Student: The target is a bacterial DNA-binding protein: MTFIDFKKLLLDAEITIPKFSKLIKVSEKNLQAYKQKGVVPNTIAVIVTCFSQMKKNGMDYHSIIDSLELEAKTKKGAGFSKKEKDNSHKTKQKINID

The starting antibody Fv is: VH: EVQLVESGGGLVQPGGSLRLSCAASGFTFSRSGMSWVRQAPGKGLEWVSVIYSIGDTYYADSVKGRFTISRHNSKNTLYLQMNSLRAEDTAVYYCARVHISRDVWGQGTTVTVSS VL: DIVMTQSPSFLSASVGDRVTITCRASQGIGSFLAWYQQKPGKAPKLLIYAASNLASGVPSRFSGSGSGTEFTLTISSLQPEDFATYYCQQHFSYPQSTFGQGTKLEIK

In silico complex, binder last:
């Protein structure tokens, strides 16, 4: 999926890049890196496509995502995200953005 | 244990104001959407307002412009500021967590708008 | 706005009866419909989510069916604790979640 297609799907889903980042717990820095690469990862492509289809049918994807209670991505780096028990929840969702 | 506890209900005159609070515990409040639902005496349930985890707010037409939903994530507290109150706002006000399959409701707080 | 219409508004039945309550949406809502039970002086309790899924701790005598515009809550064999008011709620239309007017189920 190209970055241009990603932006078109965000428009269809009626959500801005900053709000999309905040909703799915992906850093805006990672989303801006897609602009430079010209493509988005498969996971992001699937998510935005699903949101676009939900919105096209008048469905509330916000309530579904809020039901997951997603954890914010930690800044501490890879490989030890479960070792630090600061304020983090046990459930981890990695939205990998390379 | 997940709990929601409403407070701040009472008797108020028409045109008055009241602020409801909802204290949350047992879940990560900042990651959840929260809503207010009211029930007039002998009547059905009426959705009032929602605030999503990303901060977006929405209101029923009957309260738009008079009520304000807000949250304080570090205090695990949801608020409903009610201004220009009318007799038709008389109800039990419930706070609820936005969740598809695992709802949590408070016990409700009673607001009475009467002369 | 999506209008939710329940029928009947009032139902009188005996213990052991099979009871059916209907909810109709003014437009298609897929399967984004919930059923709630409410007893006097209590908060509503979720019974059914996504039209047909039983919520945790809800007895198997409760079932939900339907999609689009027509939905049904069924109680297969009524128990004394089932006398309550039942509400449907759609959460398809962003941002508003609307309720049906309720169905009061009383003992005959």
């Amino acid at each position: 999926m190209t970055f241009i297609d990603f932006k078109k799907l965000l428009l269809d889903a009626e959500i801005t890049i900053p709000k999309f980042s905040k909703l799915i717990k992906v850093s805006e820095k990672n989303l801006q890196a897609y602009k430079q690469k010209g493509v988005v990862p498969n996971t992001i492509a699937v998510i935005v496509t699903c949101f676009s289809q939900m919105k096209k049918n008048g469905m509330d994807y916000h309530s579904i995502i809020d039901s997951l209670e997603l954890e914010a991505k930690t800044k501490k780096g890879a490989g030890f995200s479960k070792k630090e028990k600061d304020n983090s929840h046990k459930t981890k969702q990695k939205i990998n953005i390379d | 244990e997940v709990q929601l506890v409403e407070s701040g209900g009472g008797l108020v005159q028409p045109g008055g104001s009241l602020r409801l609070s909802c204290a949350a515990s047992g879940f990560t409040f900042s990651r959840s959407g929260m809503s207010w639902v009211r029930q007039a005496p002998g009547k059905g349930l009426e959705w009032v307002s929602v605030i999503y985890s990303i901060g977006d707010t929405y209101y029923a037409d009957s309260v738009k412009g008079r009520f304000t939903i807000s949250r304080h994530n570090s205090k695990n507290t949801l608020y409903l500021q009610m201004n220009s109150l009318r007799a038709e706002d008389t109800a039990v006000y419930y706070c609820a967590r936005v969740h598809i399959s695992r709802d949590v409701w408070g016990q409700g707080t009673t607001v009475t708008v009467s002369s | 706005d999506i209008v939710m219409t329940q029928s009947p508004s009032f139902l009188s039945a005996s213990v052991g009866d099979r009871v059916t309550i209907t909810c109709r949406a003014s437009q298609g809502i897929g399967s984004f419909l919930a059923w709630y039970q409410q007893k006097p002086g209590k908060a509503p309790k979720l019974l059914i989510y996504a039209a047909s899924n039983l919520a945790s701790g809800v007895p198997s005598r409760f079932s939900g069916s339907g999609s689009g515009t027509e939905f049904t809550l069924t109680i297969s064999s009524l128990q004394p604790e089932d006398f309550a008011t039942y509400y449907c709620q759609q959460h398809f239309s962003y941002p508003q979640s609307t309720f049906g007017q309720g169905t009061k189920l009383e003992i005959k």

Tutor: Every structure and effect here is computed rather than measured, with outcomes resting on how a predicted interface is rated.

Student: Numbering sequentially along each chain, what does light-chain Tyr94Ser do?

Tutor: It is predicted to bind about as well as the parent, which stays. Tyrosine lies against target Asp60 and His62, while serine reaches only Asp60, so the ring seems dispensable.

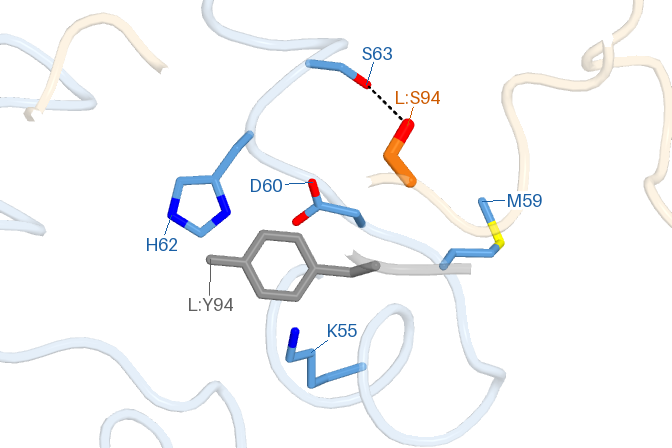
Light-chain Tyr94Ser near target Asp60 and His62, with the old side chain gray, the new one orange and target residues blue. These views use one predicted model apiece and draw its polar contacts as dashes; a bond that most other predictions lack is treated as absent in the text.

Student: And light-chain Tyr94Arg?

Tutor: No real change is expected, so the parent stands. The pose shifts, and arginine touches target Asp60 but loses His62. Despite the opposite charges, no salt bridge appears.

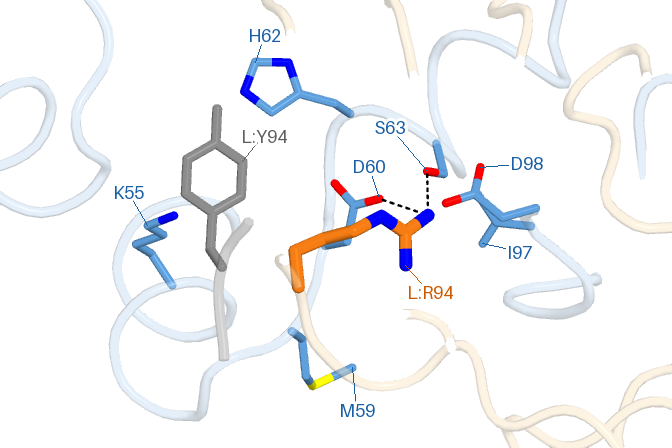
Light-chain Tyr94Arg near target Asp60, His62 and Ser63.

Student: What about heavy-chain Ser32His/light-chain Tyr94Arg?

Tutor: That pair is expected to hurt and is dropped. Ser32 only grazes target Asp66 and Glu69, and the mutant has no reliable pose. Since the arginine alone is neutral, suspicion falls on the bulkier histidine.

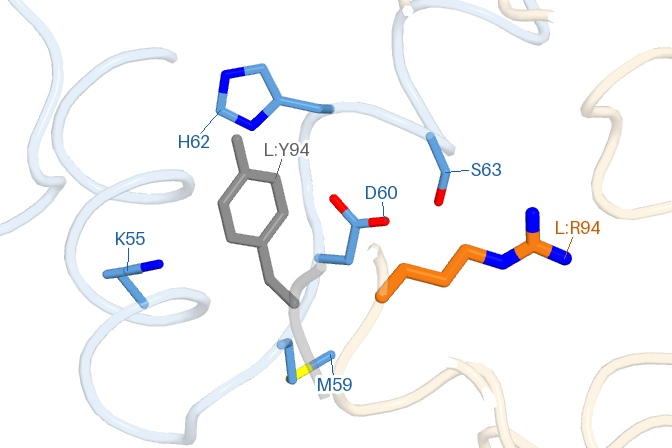
Light-chain Tyr94Arg overlaid on the parent's pose, near target Asp60 and His62.

Student: How does heavy-chain Tyr52Trp/light-chain Phe32Leu fare?

Tutor: It is predicted to bind worse. In the parent, Tyr52 hydrogen-bonds to target Asp60 and rests against His62 and Ser63, while light-chain Phe32 covers target Met59. The mutant cannot be placed with confidence, and neither swap can be blamed individually.

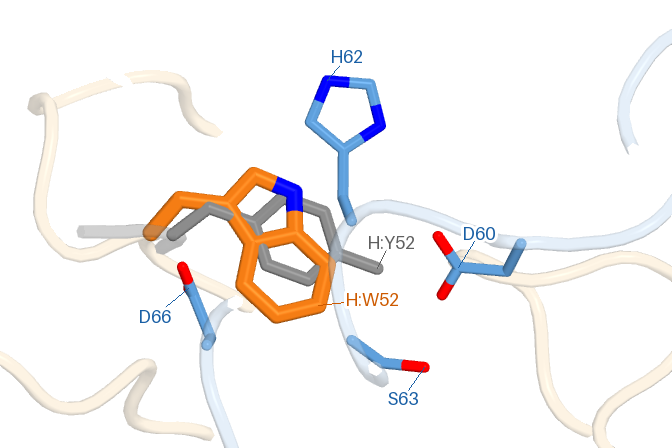
Heavy-chain Tyr52Trp overlaid on the parent's pose, near target Asp60, His62 and Ser63.

Student: What happens with heavy-chain Ser53Lys?

Tutor: The swap is expected to hurt, so serine stays. It hydrogen-bonds to target Asp66 through both backbone and side chain. The new pose is uncertain, but a long lysine probably cannot reproduce that close geometry, whatever its charge offers.

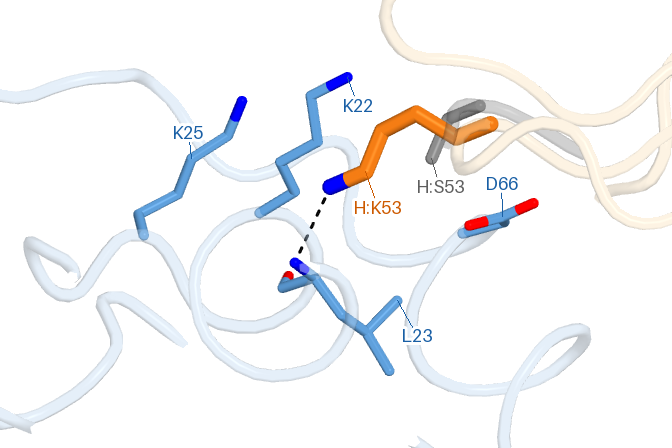
Heavy-chain Ser53Lys near target Lys22, Lys25 and Asp66.

Student: And heavy-chain Arg31Asn/Tyr52Trp?

Tutor: This mutant is predicted to bind better and becomes the parent. Asn31 gives up arginine's packing along target Glu69 to Glu71, keeps the hydrogen bond to Leu70's backbone and adds one to Lys25. Heavy-chain Trp52 loses target Asp60 but spreads its broader ring over His62, Ser63 and Asp66.

As the pose shifts, heavy-chain Asp56 bonds to target His62, and target Glu69 gains a hydrogen bond from heavy-chain His99 and a salt bridge from heavy-chain Arg102. The credit belongs to the pair.

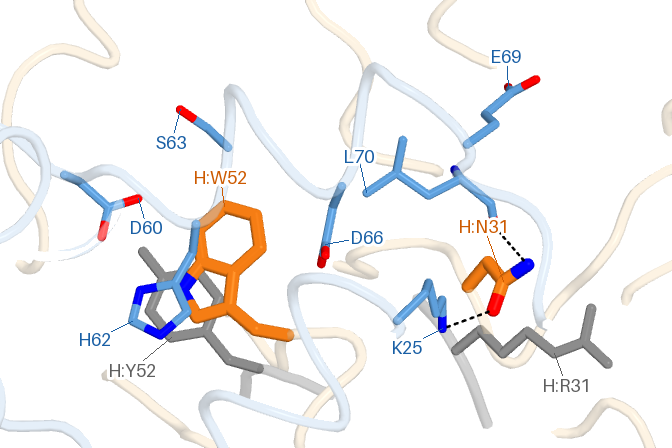
Heavy-chain Arg31Asn/Tyr52Trp near target Lys25, His62, Asp66 and Leu70.

Student: What does heavy-chain His99Asn do?

Tutor: Predicted binding is far worse, and the swap is set aside. This CDR-H3 histidine nestles against target Ser67 and Glu69, hydrogen-bonding to both. The shorter asparagine may support that arrangement poorly in this parent, though there is no trustworthy pose to check.

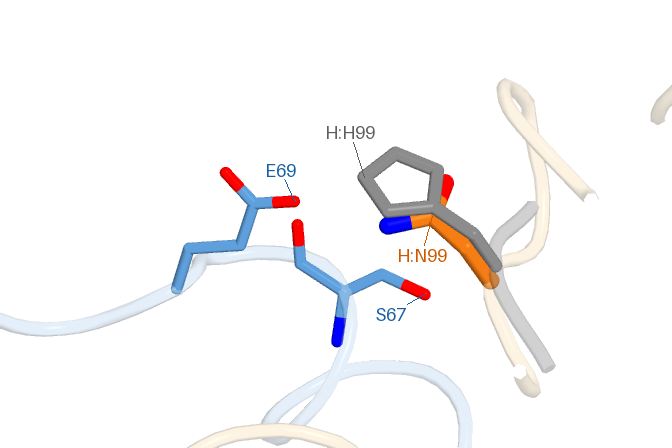
Heavy-chain His99Asn overlaid on the parent's pose, near target Ser67 and Glu69.

Student: How about heavy-chain Val98Phe/light-chain Pro95Asn?

Tutor: Together they are expected to help, and both carry forward. Valine hardly reaches target Ser67, whereas phenylalanine sits against target Ser63, plausibly filling space beside the helix. Light-chain position 95 has no lasting contact either way, but neighboring Tyr94 gains target Lys55 and Gly58, while light-chain Ser93 loses its bond to that glycine. Either swap could be responsible.

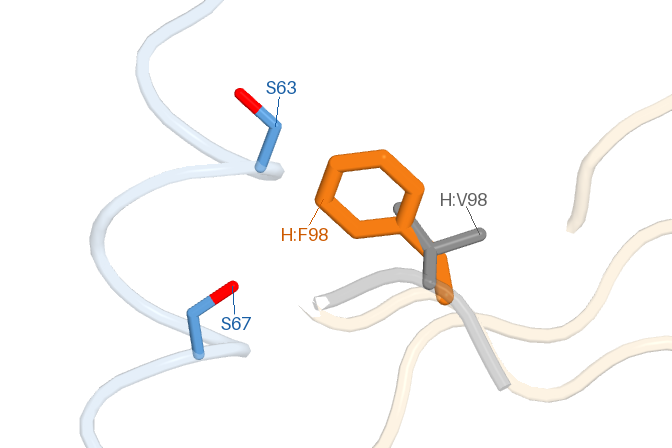
Heavy-chain Val98Phe near target Ser63 and Ser67.

Student: What of light-chain Phe32Leu/His91Gly?

Tutor: Binding is predicted to stay about level, so the parent is unchanged. Leucine keeps target Met59 but loses Ile64, and glycine drops histidine's faint contacts with target Asp60 and Ser63. A smaller hydrophobic residue apparently suffices beside the methionine, at least in this pairing.

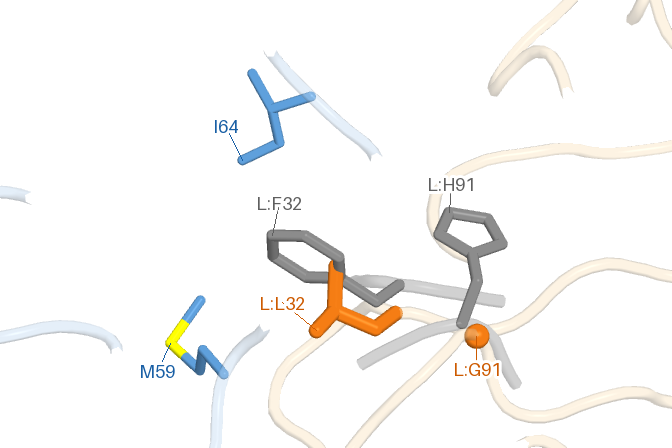
Light-chain Phe32Leu/His91Gly near target Met59 and Ile64.

Student: And light-chain Tyr94Asn?

Tutor: It is expected to help and joins the parent. Tyrosine touches target Lys55, Gly58 and Asp60, with a backbone hydrogen bond to Gly58. Asparagine keeps only the Asp60 contact, so the contacts do not explain the gain.

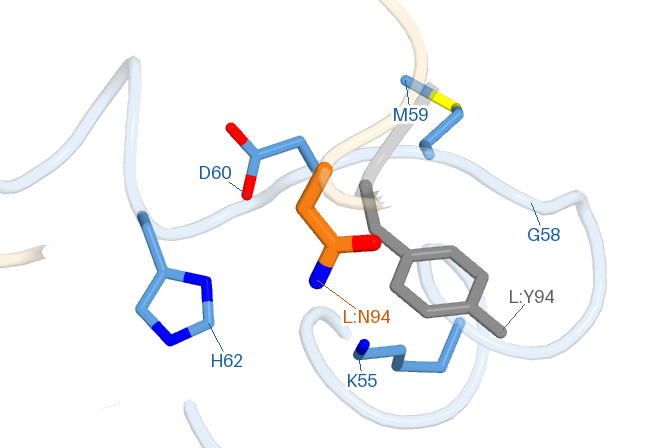
Light-chain Tyr94Asn near target Lys55, Gly58 and Asp60.

Student: What does heavy-chain His99Asn do in this parent?

Tutor: Now the mutant is predicted to bind better, and it is kept. In a shifted pose, asparagine retains the hydrogen bonds to target Glu69 and the Ser67 backbone, losing only the packing against Glu69. The reversal suggests that the intervening swaps, at heavy-chain 98 and light-chain 94 and 95, change what fits here.

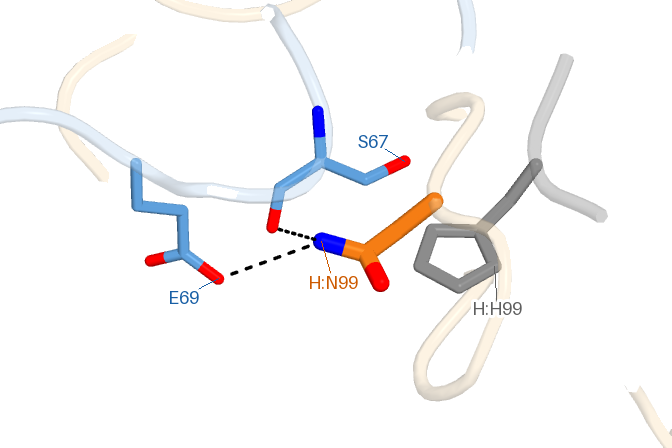
Heavy-chain His99Asn near target Ser67 and Glu69.

Student: How does light-chain Ser93Asn fare?

Tutor: Better binding is predicted, making this the new parent. Both residues merely brush target Gly58 and Asp60, so the effect is probably indirect. The pose moves, and light-chain Asn94 gains hydrogen bonds to target Asp60 and Ser63. These may outweigh the losses, which include light-chain Phe92's backbone bond to target Asp60.

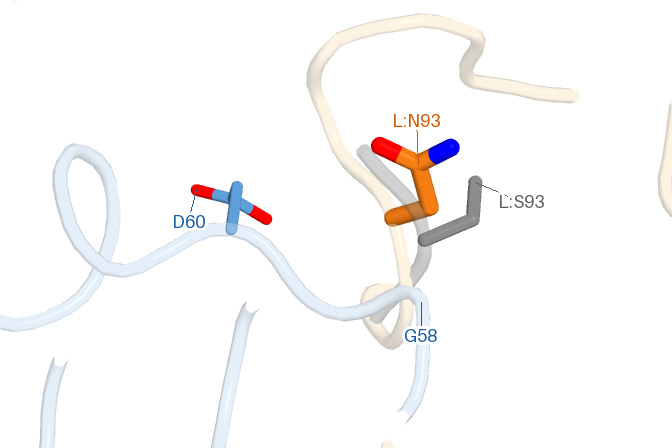
Light-chain Ser93Asn near target Gly58 and Asp60.

Student: What about heavy-chain Arg102His?

Tutor: It is expected to hurt badly, so arginine stays. Arg102 forms a salt bridge with target Glu69. Histidine is shorter and mostly uncharged, so it probably cannot replace that link, although the mutant's pose is unresolved.

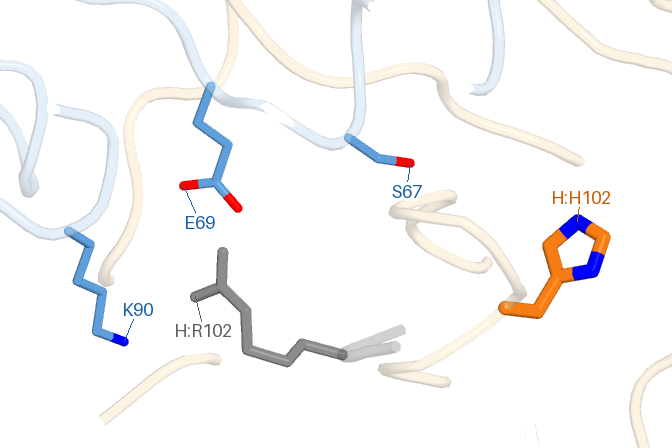
Heavy-chain Arg102His overlaid on the parent's pose, near target Ser67 and Glu69.

Student: And heavy-chain Arg102Trp?

Tutor: This too is predicted to bind far worse, with no dependable pose. Tryptophan offers bulk but no charge for target Glu69. Both replacements point to a need for a long, positive side chain.

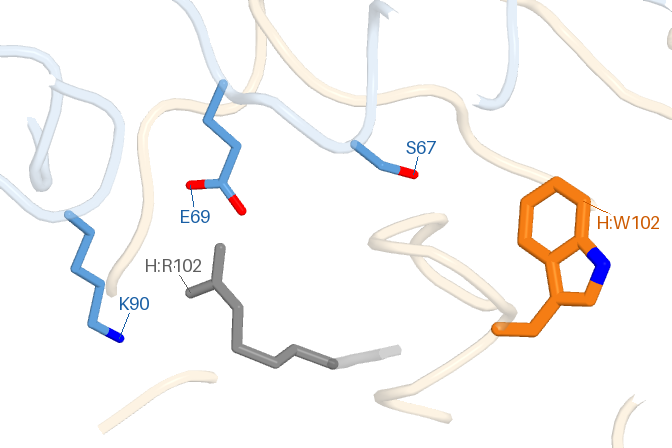
Heavy-chain Arg102Trp overlaid on the parent's pose, near target Ser67 and Glu69.

Student: What happens with heavy-chain Thr28Asn/Ile54Gln?

Tutor: The pair is expected to hurt greatly and is discarded. Thr28 has no consistent contact, while Ile54 tucks among target Lys19, Lys22, Leu23 and His62. Polar glutamine may suit the leucine and the lysines' hydrocarbon stems poorly, but the swaps are not separated and the new pose is uncertain.

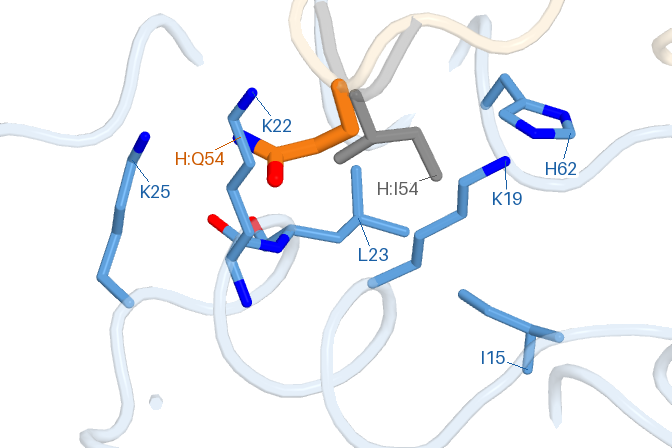
Heavy-chain Ile54Gln overlaid on the parent's pose, near target Lys19, Lys22, Leu23 and His62.

Student: And light-chain Asn93Ser/Asn94Tyr?

Tutor: With these starting residues restored, the mutant is predicted to bind worse. Position 93 still only skims the target. Tyrosine regains target Lys55 and Gly58 but loses asparagine's hydrogen bonds to Asp60 and Ser63, and heavy-chain Arg97 loses its salt bridge to target Glu69. Those polar links seem worth more than the recovered packing.

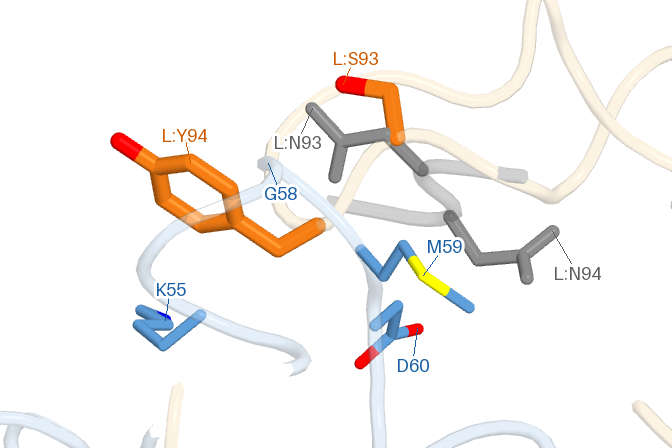
Light-chain Asn93Ser/Asn94Tyr near target Lys55, Gly58 and Asp60, with the parent overlaid on the mutant's pose.

Student: Which design comes out best overall?

Tutor: The one with heavy-chain Arg31Asn/Tyr52Trp/Val98Phe/His99Asn and light-chain Ser93Asn/Tyr94Asn/Pro95Asn, predicted to bind far better than the start: VH: EVQLVESGGGLVQPGGSLRLSCAASGFTFSNSGMSWVRQAPGKGLEWVSVIWSIGDTYYADSVKGRFTISRHNSKNTLYLQMNSLRAEDTAVYYCARFNISRDVWGQGTTVTVSS VL: DIVMTQSPSFLSASVGDRVTITCRASQGIGSFLAWYQQKPGKAPKLLIYAASNLASGVPSRFSGSGSGTEFTLTISSLQPEDFATYYCQQHFNNNQSTFGQGTKLEIK

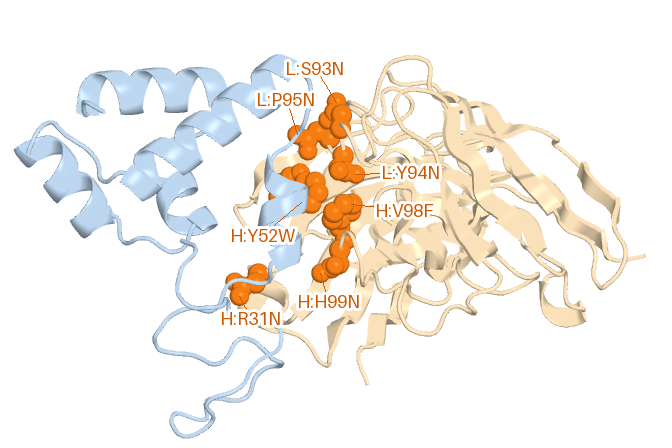
The whole final complex, with the target pale blue, the binder pale orange and side chains that differ from the start as orange spheres.

Student: So what does this target want from a binder?

Tutor: The predictions favor packing and hydrogen bonds along the target helix from His62 to Ser67. On the heavy chain, that means aromatic Trp52 and Phe98, though each arrives with another swap, and a small Ser53 bonding to target Asp66. Hydrophobic heavy-chain Ile54 covers the patch around target Leu23. Target Glu69 is best met by positive heavy-chain Arg102, alongside Arg97 and a hydrogen-bonding Asn99.

On the light chain, they favor hydrophobic residues at 32 and 92 beside target Met59, and asparagines at 93 and 94, the latter bonding to target Asp60 and Ser63.

The swaps they most clearly disfavor are in the heavy chain: lysine at 53, histidine or tryptophan at 102, and probably histidine at 32 or glutamine at 54. Asparagine at 99 is expected to help only in a suitable background, so a swap's value depends on its parent.